Interviewer: What is the target?

Designer: A TetR family transcriptional regulator from Lactobacillaceae, possibly just one domain of it.

Interviewer: And the site?

Designer: It spans the target's helical residues Leu27, Arg28, Lys29, Gln32, Thr38, Gly39, Tyr42, Lys43 and Lys48, plus Ser26, Thr37, Lys46 and Asn47 in loops. All structures and binding effects here are computed, not measured.

Interviewer: The target sequence is: MNDKIEEKIIKATINFIRTNGYQTVSLRKISQAAGVTTGAFYKRFKNKDALFYRTAIVLSQQFVTKFAINSEVSVFDQLLQIAQQFCEEFQKQPQVMDFLFFNPTIIQVYQTENDDFNFLKEIKNLAQQVNPGILNDQQFFEQLWSFIQGYSLLIKNGVTTYDPQVVKVTLSQMVGGK

The starting minibinder is: SLLEFLKRNIKNDEQYDGAAQGVKALVDEAIASDPENAAKYEKAFDEFTSGMDIVDPELDVMEAERAAQ

Predicted starting complex, target first:
Amino acid sequence: MNDKIEEKIIKATINFIRTNGYQTVSLRKISQAAGVTTGAFYKRFKNKDALFYRTAIVLSQQFVTKFAINSEVSVFDQLLQIAQQFCEEFQKQPQVMDFLFFNPTIIQVYQTENDDFNFLKEIKNLAQQVNPGILNDQQFFEQLWSFIQGYSLLIKNGVTTYDPQVVKVTLSQMVGGK
Amino acid sequence: SLLEFLKRNIKNDEQYDGAAQGVKALVDEAIASDPENAAKYEKAFDEFTSGMDIVDPELDVMEAERAAQ
């Protein structure tokens, strides 16, 4: 019973965010779209932050399934594949990616050691393995992530379109140390 | 009445969500402080949210449209 009601609420939330973005979410409208009463909603989610946290977990799990790492290729190619898929996703579903990666409350969750949000941990791990050693591992991750986030922001806002060659050349330059 | 109070004070989704969250927080605090009466507090929450499910925050929009005729 409550799993199915929670599932309805989360599905309605994802659909709302995909269409309208997270900034305009109304819990009343989510409850209506999910076909649940106000009481049923608040018995499962005390506030918007609790709803968003659970929604982010579900979306992050969908990304893990969608962007499975191909361990048959080099570590650099694994990192490149993830970076390219990540940046491309901002063109395909900008509102969902905005929610996951540019919502300050959700970014906070990614900074914890929560297994449900392991996507950034995977990028960090691959980055460590290809780090040419000019910067320490934290600095190199910041260099890499700054490019990925900056390029993704341009794509999200329609300033540019996703180009896999931009990602490939940029990462090759970082790893090559030149 | 509760319904009349809600209709008077809830005019948009922000106010609707704020009222529901506020009452939920008060109920949760009451249960934590007085768990022996948890059923009483849950019943009060159920009564409040049943009233909220009847409230139509878009009524002011409909009345504004009518007045503009």

What does A20V/Q21W do in the binder's second helix?

Designer: That mutant ranks far worse. Val20 touches the target's Thr38, whereas Ala20 rests on its Tyr42. Trp21 keeps Gln21's contacts with the target's Tyr42 and Asn47 and adds Lys46. The binder shifts, perhaps to fit the bulk, and its Pro57 leaves the target's Arg28.

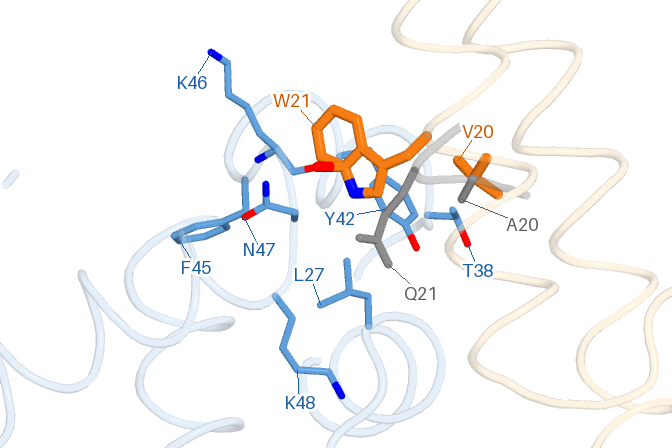
A20V/Q21W near the target's Thr38, Tyr42 and Asn47, with old side chains gray, new ones orange and target residues blue. In every panel, a dashed line is a polar contact in that particular model; the text goes by what most predictions agree on, which may be fewer bonds.

Interviewer: What about K24M/D46N?

Designer: It is expected to be a much weaker binder, with no reliable placement. In the incumbent, our best design so far, Lys24 lies against the target's Tyr42, and Asp46, in the third helix, pairs with its Lys43. Neutral asparagine cannot keep that salt bridge, though either swap could be responsible.

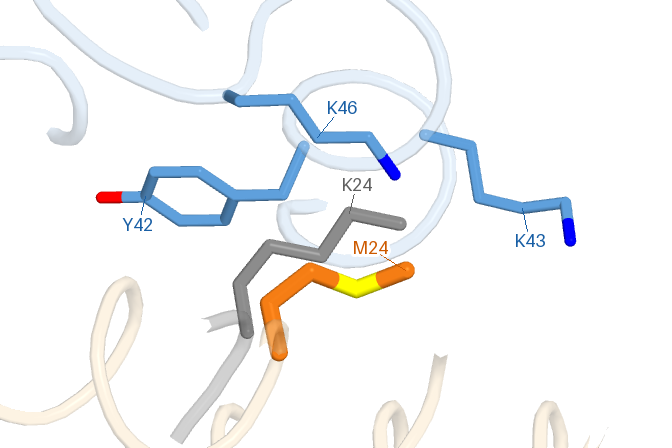
K24M beside the target's Tyr42, Lys43 and Lys46.

Interviewer: And Y16Q/Q21S?

Designer: It ranks far worse too, and its position is uncertain. The binder's Tyr16 normally leans on the target's Arg28 and hydrogen-bonds to Thr38. Removing that ring while shortening Gln21 may leave too little supporting surface.

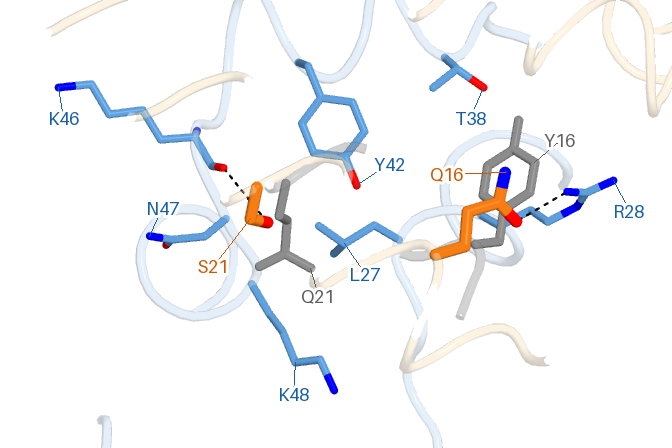
Y16Q/Q21S near the target's Arg28, Thr38 and Tyr42.

Interviewer: How does D13E/K24D fare?

Designer: It is expected to reduce affinity sharply, and no convincing complex emerges. The binder's Asp13 hydrogen-bonds to the target's Ser26 and forms salt bridges with Arg28 and Lys29. Glutamate keeps the charge but reaches farther, while Asp24 puts a short acid where lysine meets the target's Tyr42.

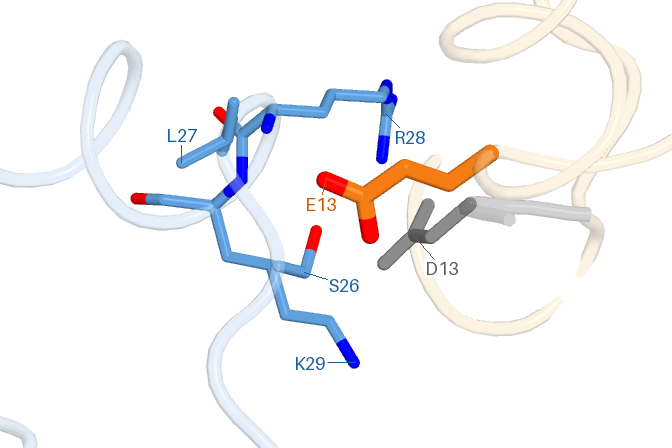
D13E overlaid on the earlier pose, by the target's Ser26, Arg28 and Lys29.

Interviewer: What happens with A20G/D60T?

Designer: This mutant ranks better and becomes the incumbent. Gly20 only grazes the target's Tyr42, and binder position 60 has no lasting contact before or after. The binder's Gln21 gains a hydrogen bond to the target's Lys48 backbone, while its Asp13 loses the one to Ser26. Dropping a methyl may let the helix settle closer, but neither swap appears alone.

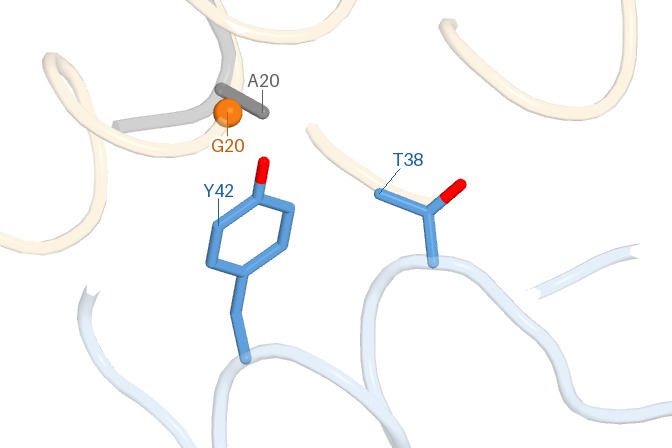
A20G beside the target's Thr38 and Tyr42.

Interviewer: From there, G20I/D53T?

Designer: A much weaker binder is expected, without a trustworthy pose. Asp53, in the binder's third helix, sits against the target's Thr37 and hydrogen-bonds to both the side chain and backbone of Thr38. Threonine may not reproduce those bonds, and isoleucine may crowd position 20.

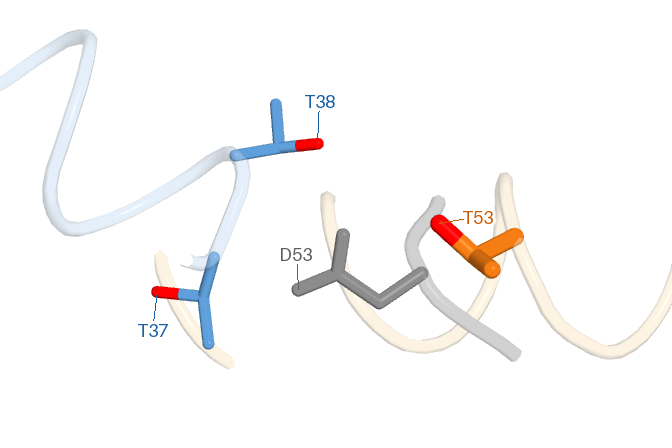
D53T by the target's Thr37 and Thr38.

Interviewer: And D13N/G20R?

Designer: That ranks far worse, again with the docking unresolved. Asn13 lacks the charge that pairs with the target's Arg28 and Lys29, and Arg20 brings a long cation to an already positive site.

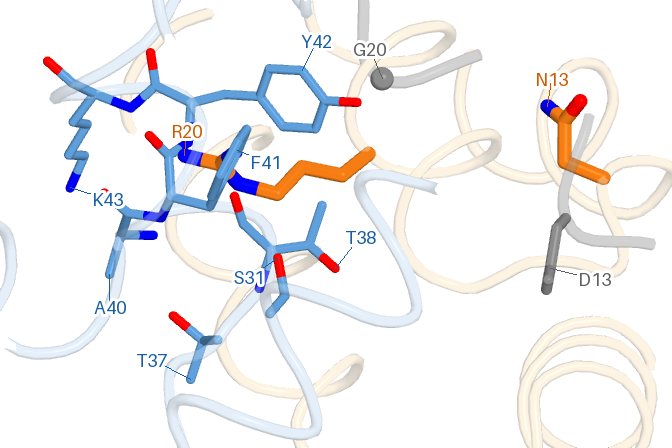
D13N/G20R overlaid on the earlier pose, with the target's Thr38, Tyr42 and Lys43.

Interviewer: What about G51A/D56S, in the third helix?

Designer: It is expected to enhance affinity, and takes over as incumbent. Asp56 has a salt bridge to the target's Arg28 and a hydrogen bond to Gln32. Ser56 hydrogen-bonds to both and nestles against Arg28, which the binder's Leu59 now touches too. Ala51, like the glycine, makes no persistent contact but may steady the helix, so the credit is unclear.

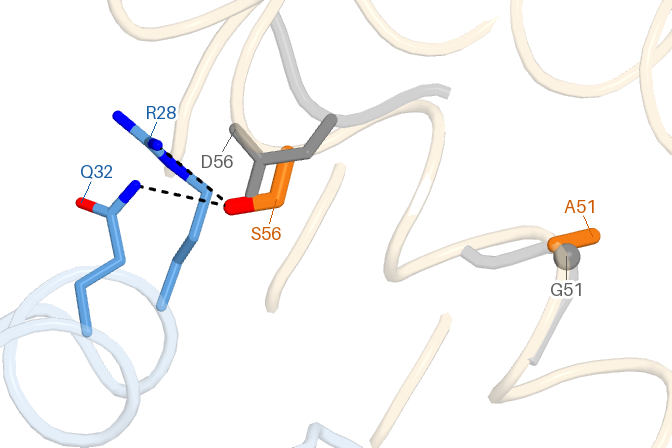
G51A/D56S with the target's Arg28 and Gln32.

Interviewer: How does D13S/E63D compare?

Designer: It ranks about the same, so the incumbent stays. Ser13 trades its salt bridges and Ser26 contact for a hydrogen bond to the target's Arg28. The shorter Asp63 still pairs with Arg28 but loses Lys29. A new bond from the binder's Asp17 to the target's Ser26 may compensate.

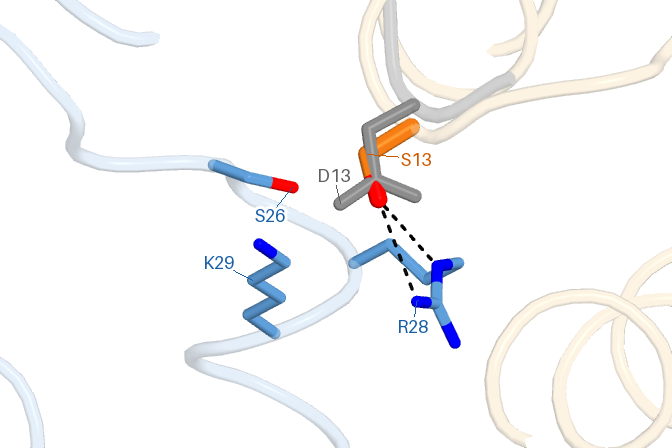
D13S near the target's Ser26, Arg28 and Lys29.

Interviewer: And Q21S/T60Y?

Designer: Expect a weaker binder. Ser21 hydrogen-bonds to the target's Tyr42 but no longer reaches Leu27 or Lys48. In the incumbent, Thr60 now hydrogen-bonds to the target's Arg28 and Gln32, whereas Tyr60 merely brushes Arg28. The binder's Ser56 also loses a bond to that arginine.

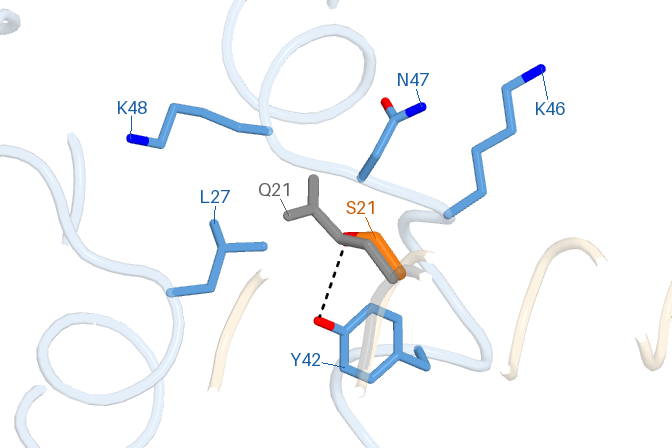
Q21S among the target's Leu27, Tyr42, Asn47 and Lys48.

Interviewer: What does G20W/T49N do?

Designer: It ranks worse. Trp20 adds contact with the target's Thr38 and Tyr42, but Asn49 hardly meets Thr38 and Gly39, where Thr49 fits closely. The binder's Asp17 also loses its hydrogen bonds to the target's Leu27 and Arg28 backbone, suggesting the ring wedges the helix away.

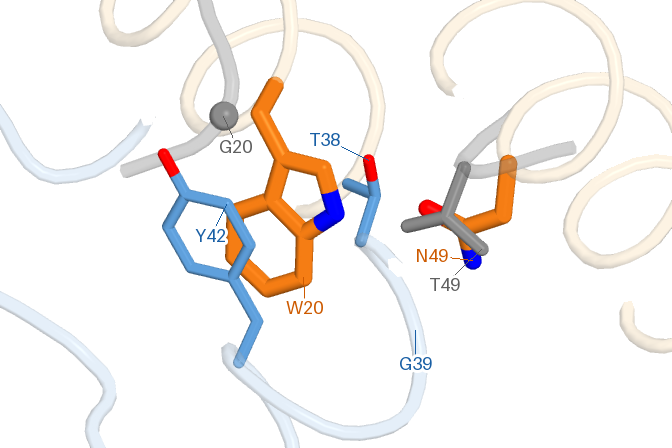
G20W/T49N by the target's Thr38, Gly39 and Tyr42.

Interviewer: And Q21W/F45I?

Designer: A large reduction in affinity is expected. Trp21 touches more of the target, including Phe41 and Lys46, but gives up the hydrogen bonds to Tyr42 and Lys48. Meanwhile, the binder's Phe45 rests on the target's Tyr42, and isoleucine loses that contact.

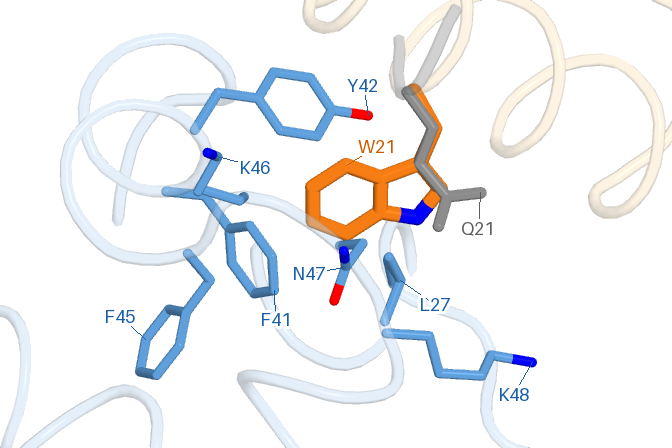
Q21W among the target's Phe41, Tyr42, Lys46 and Asn47.

Interviewer: What about Y16F/G20E?

Designer: The mutant ranks far worse. Phe16 stays against the target's Arg28 but lacks the hydroxyl that bonds to Thr38. Glu20 bonds to Thr38 instead, yet the binder's Gln21 loses its Asn47 contact and its bond to Tyr42. Filling position 20 may be disturbing its neighbor.

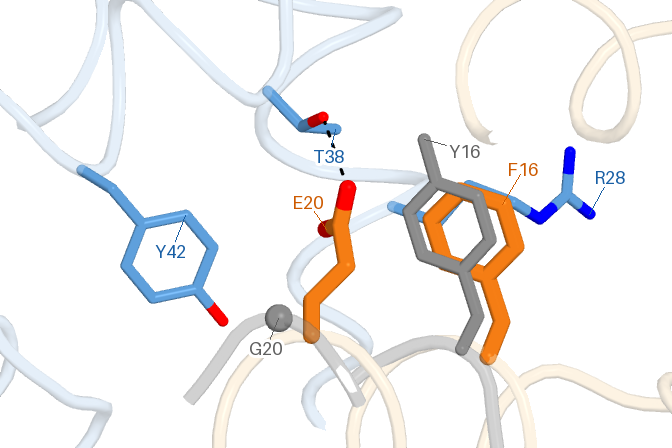
Y16F/G20E near the target's Arg28, Thr38 and Tyr42.

Interviewer: And D53E/S56D?

Designer: Expected affinity is essentially unchanged, and the incumbent remains. Glu53 keeps the target's Thr37 but loses the bonds to Thr38, while Asp56 restores the salt bridge to its Arg28. These may offset each other, or both positions may simply tolerate either residue.

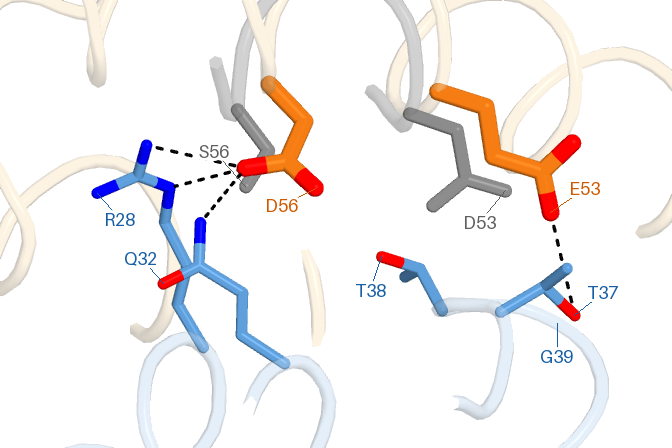
D53E/S56D with the target's Arg28, Gln32, Thr37 and Thr38.

Interviewer: How about D53F/L59A?

Designer: It is expected to be a far weaker binder. Phe53 touches the target's Thr37, but its ring cannot supply the bonds to Thr38. Ala59 falls short of the target's Arg28, and the binder's Ser56 and Thr60 also lose contacts with that arginine.

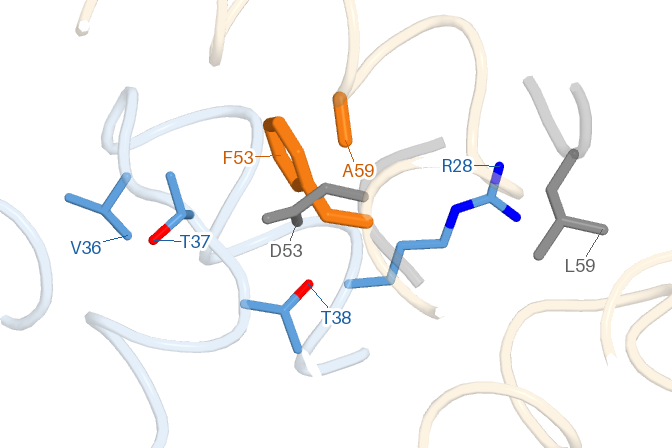
D53F/L59A by the target's Arg28, Thr37 and Thr38.

Interviewer: What happens with G20S/Q21V?

Designer: It ranks level with the incumbent, which stays. Ser20 rests on the target's Tyr42, and Val21 keeps contact with Tyr42 and Asn47 without glutamine's hydrogen bonds. Compact side chains seem acceptable here, so those bonds may be dispensable.

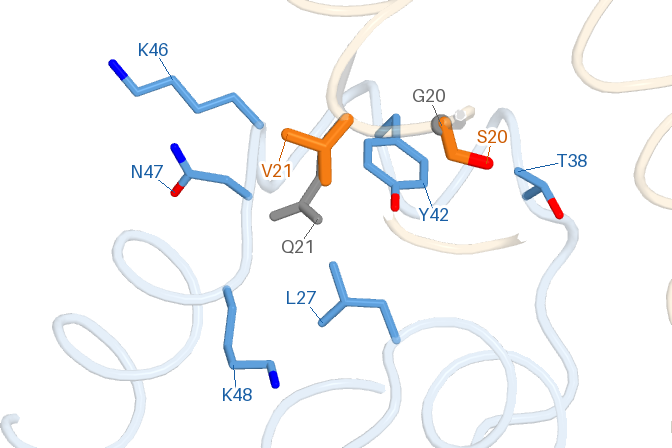
G20S/Q21V near the target's Tyr42 and Asn47.

Interviewer: And Q21F/D28A?

Designer: That one ranks worse. Phe21 lies against the target's Leu27, Tyr42, Asn47 and Lys48 without hydrogen bonding, and the binder's Ala28 loses a faint contact with the target's Lys46. Since valine is tolerated at 21, the ring's bulk or the lost acid seems the likelier cause.

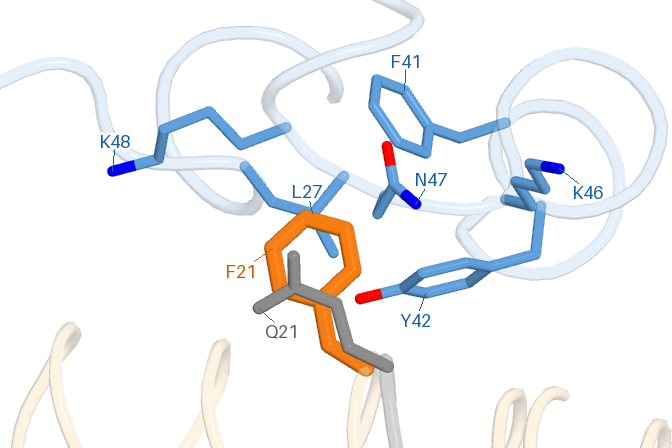
Q21F among the target's Leu27, Tyr42, Asn47 and Lys48.

Interviewer: Which design is best overall?

Designer: The one carrying A20G/G51A/D56S/D60T. It ranks far better than the start, and its interface is predicted with confidence.

Its sequence is: SLLEFLKRNIKNDEQYDGAGQGVKALVDEAIASDPENAAKYEKAFDEFTSAMDIVSPELTVMEAERAAQ

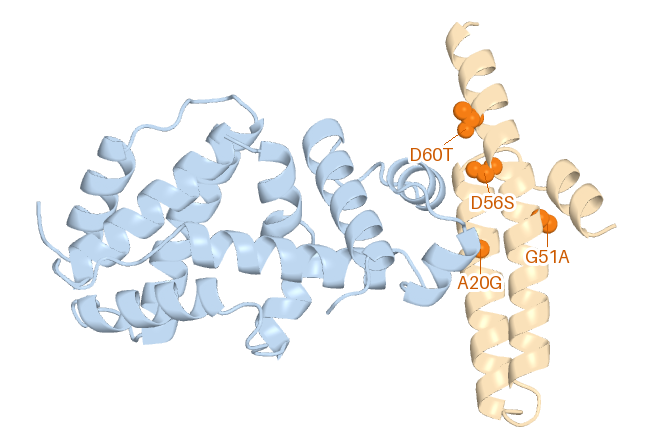
The final complex, with the target pale blue, the binder pale orange and changed side chains as orange spheres.

Interviewer: So what does this target want from a binder?

Designer: The predictions favor acidic and small polar groups around the target's Arg28, Lys29 and Gln32, supplied by the binder's Asp13, Ser56, Thr60 and Glu63, with Leu59 against Arg28 and Asp17 bonding to the target's backbone. The target's Thr38 is served by the binder's Tyr16 hydroxyl, a close-fitting Thr49 and an acid at 53. Its Tyr42 is covered by the binder's Lys24, Phe45 and glutamine or valine at 21, with a tiny residue at 20.

They disfavor bulk at binder position 20, rings or serine at 21, and threonine or phenylalanine at 53. Because the swaps all come in pairs, these preferences are inferences, firmest where several mutants agree.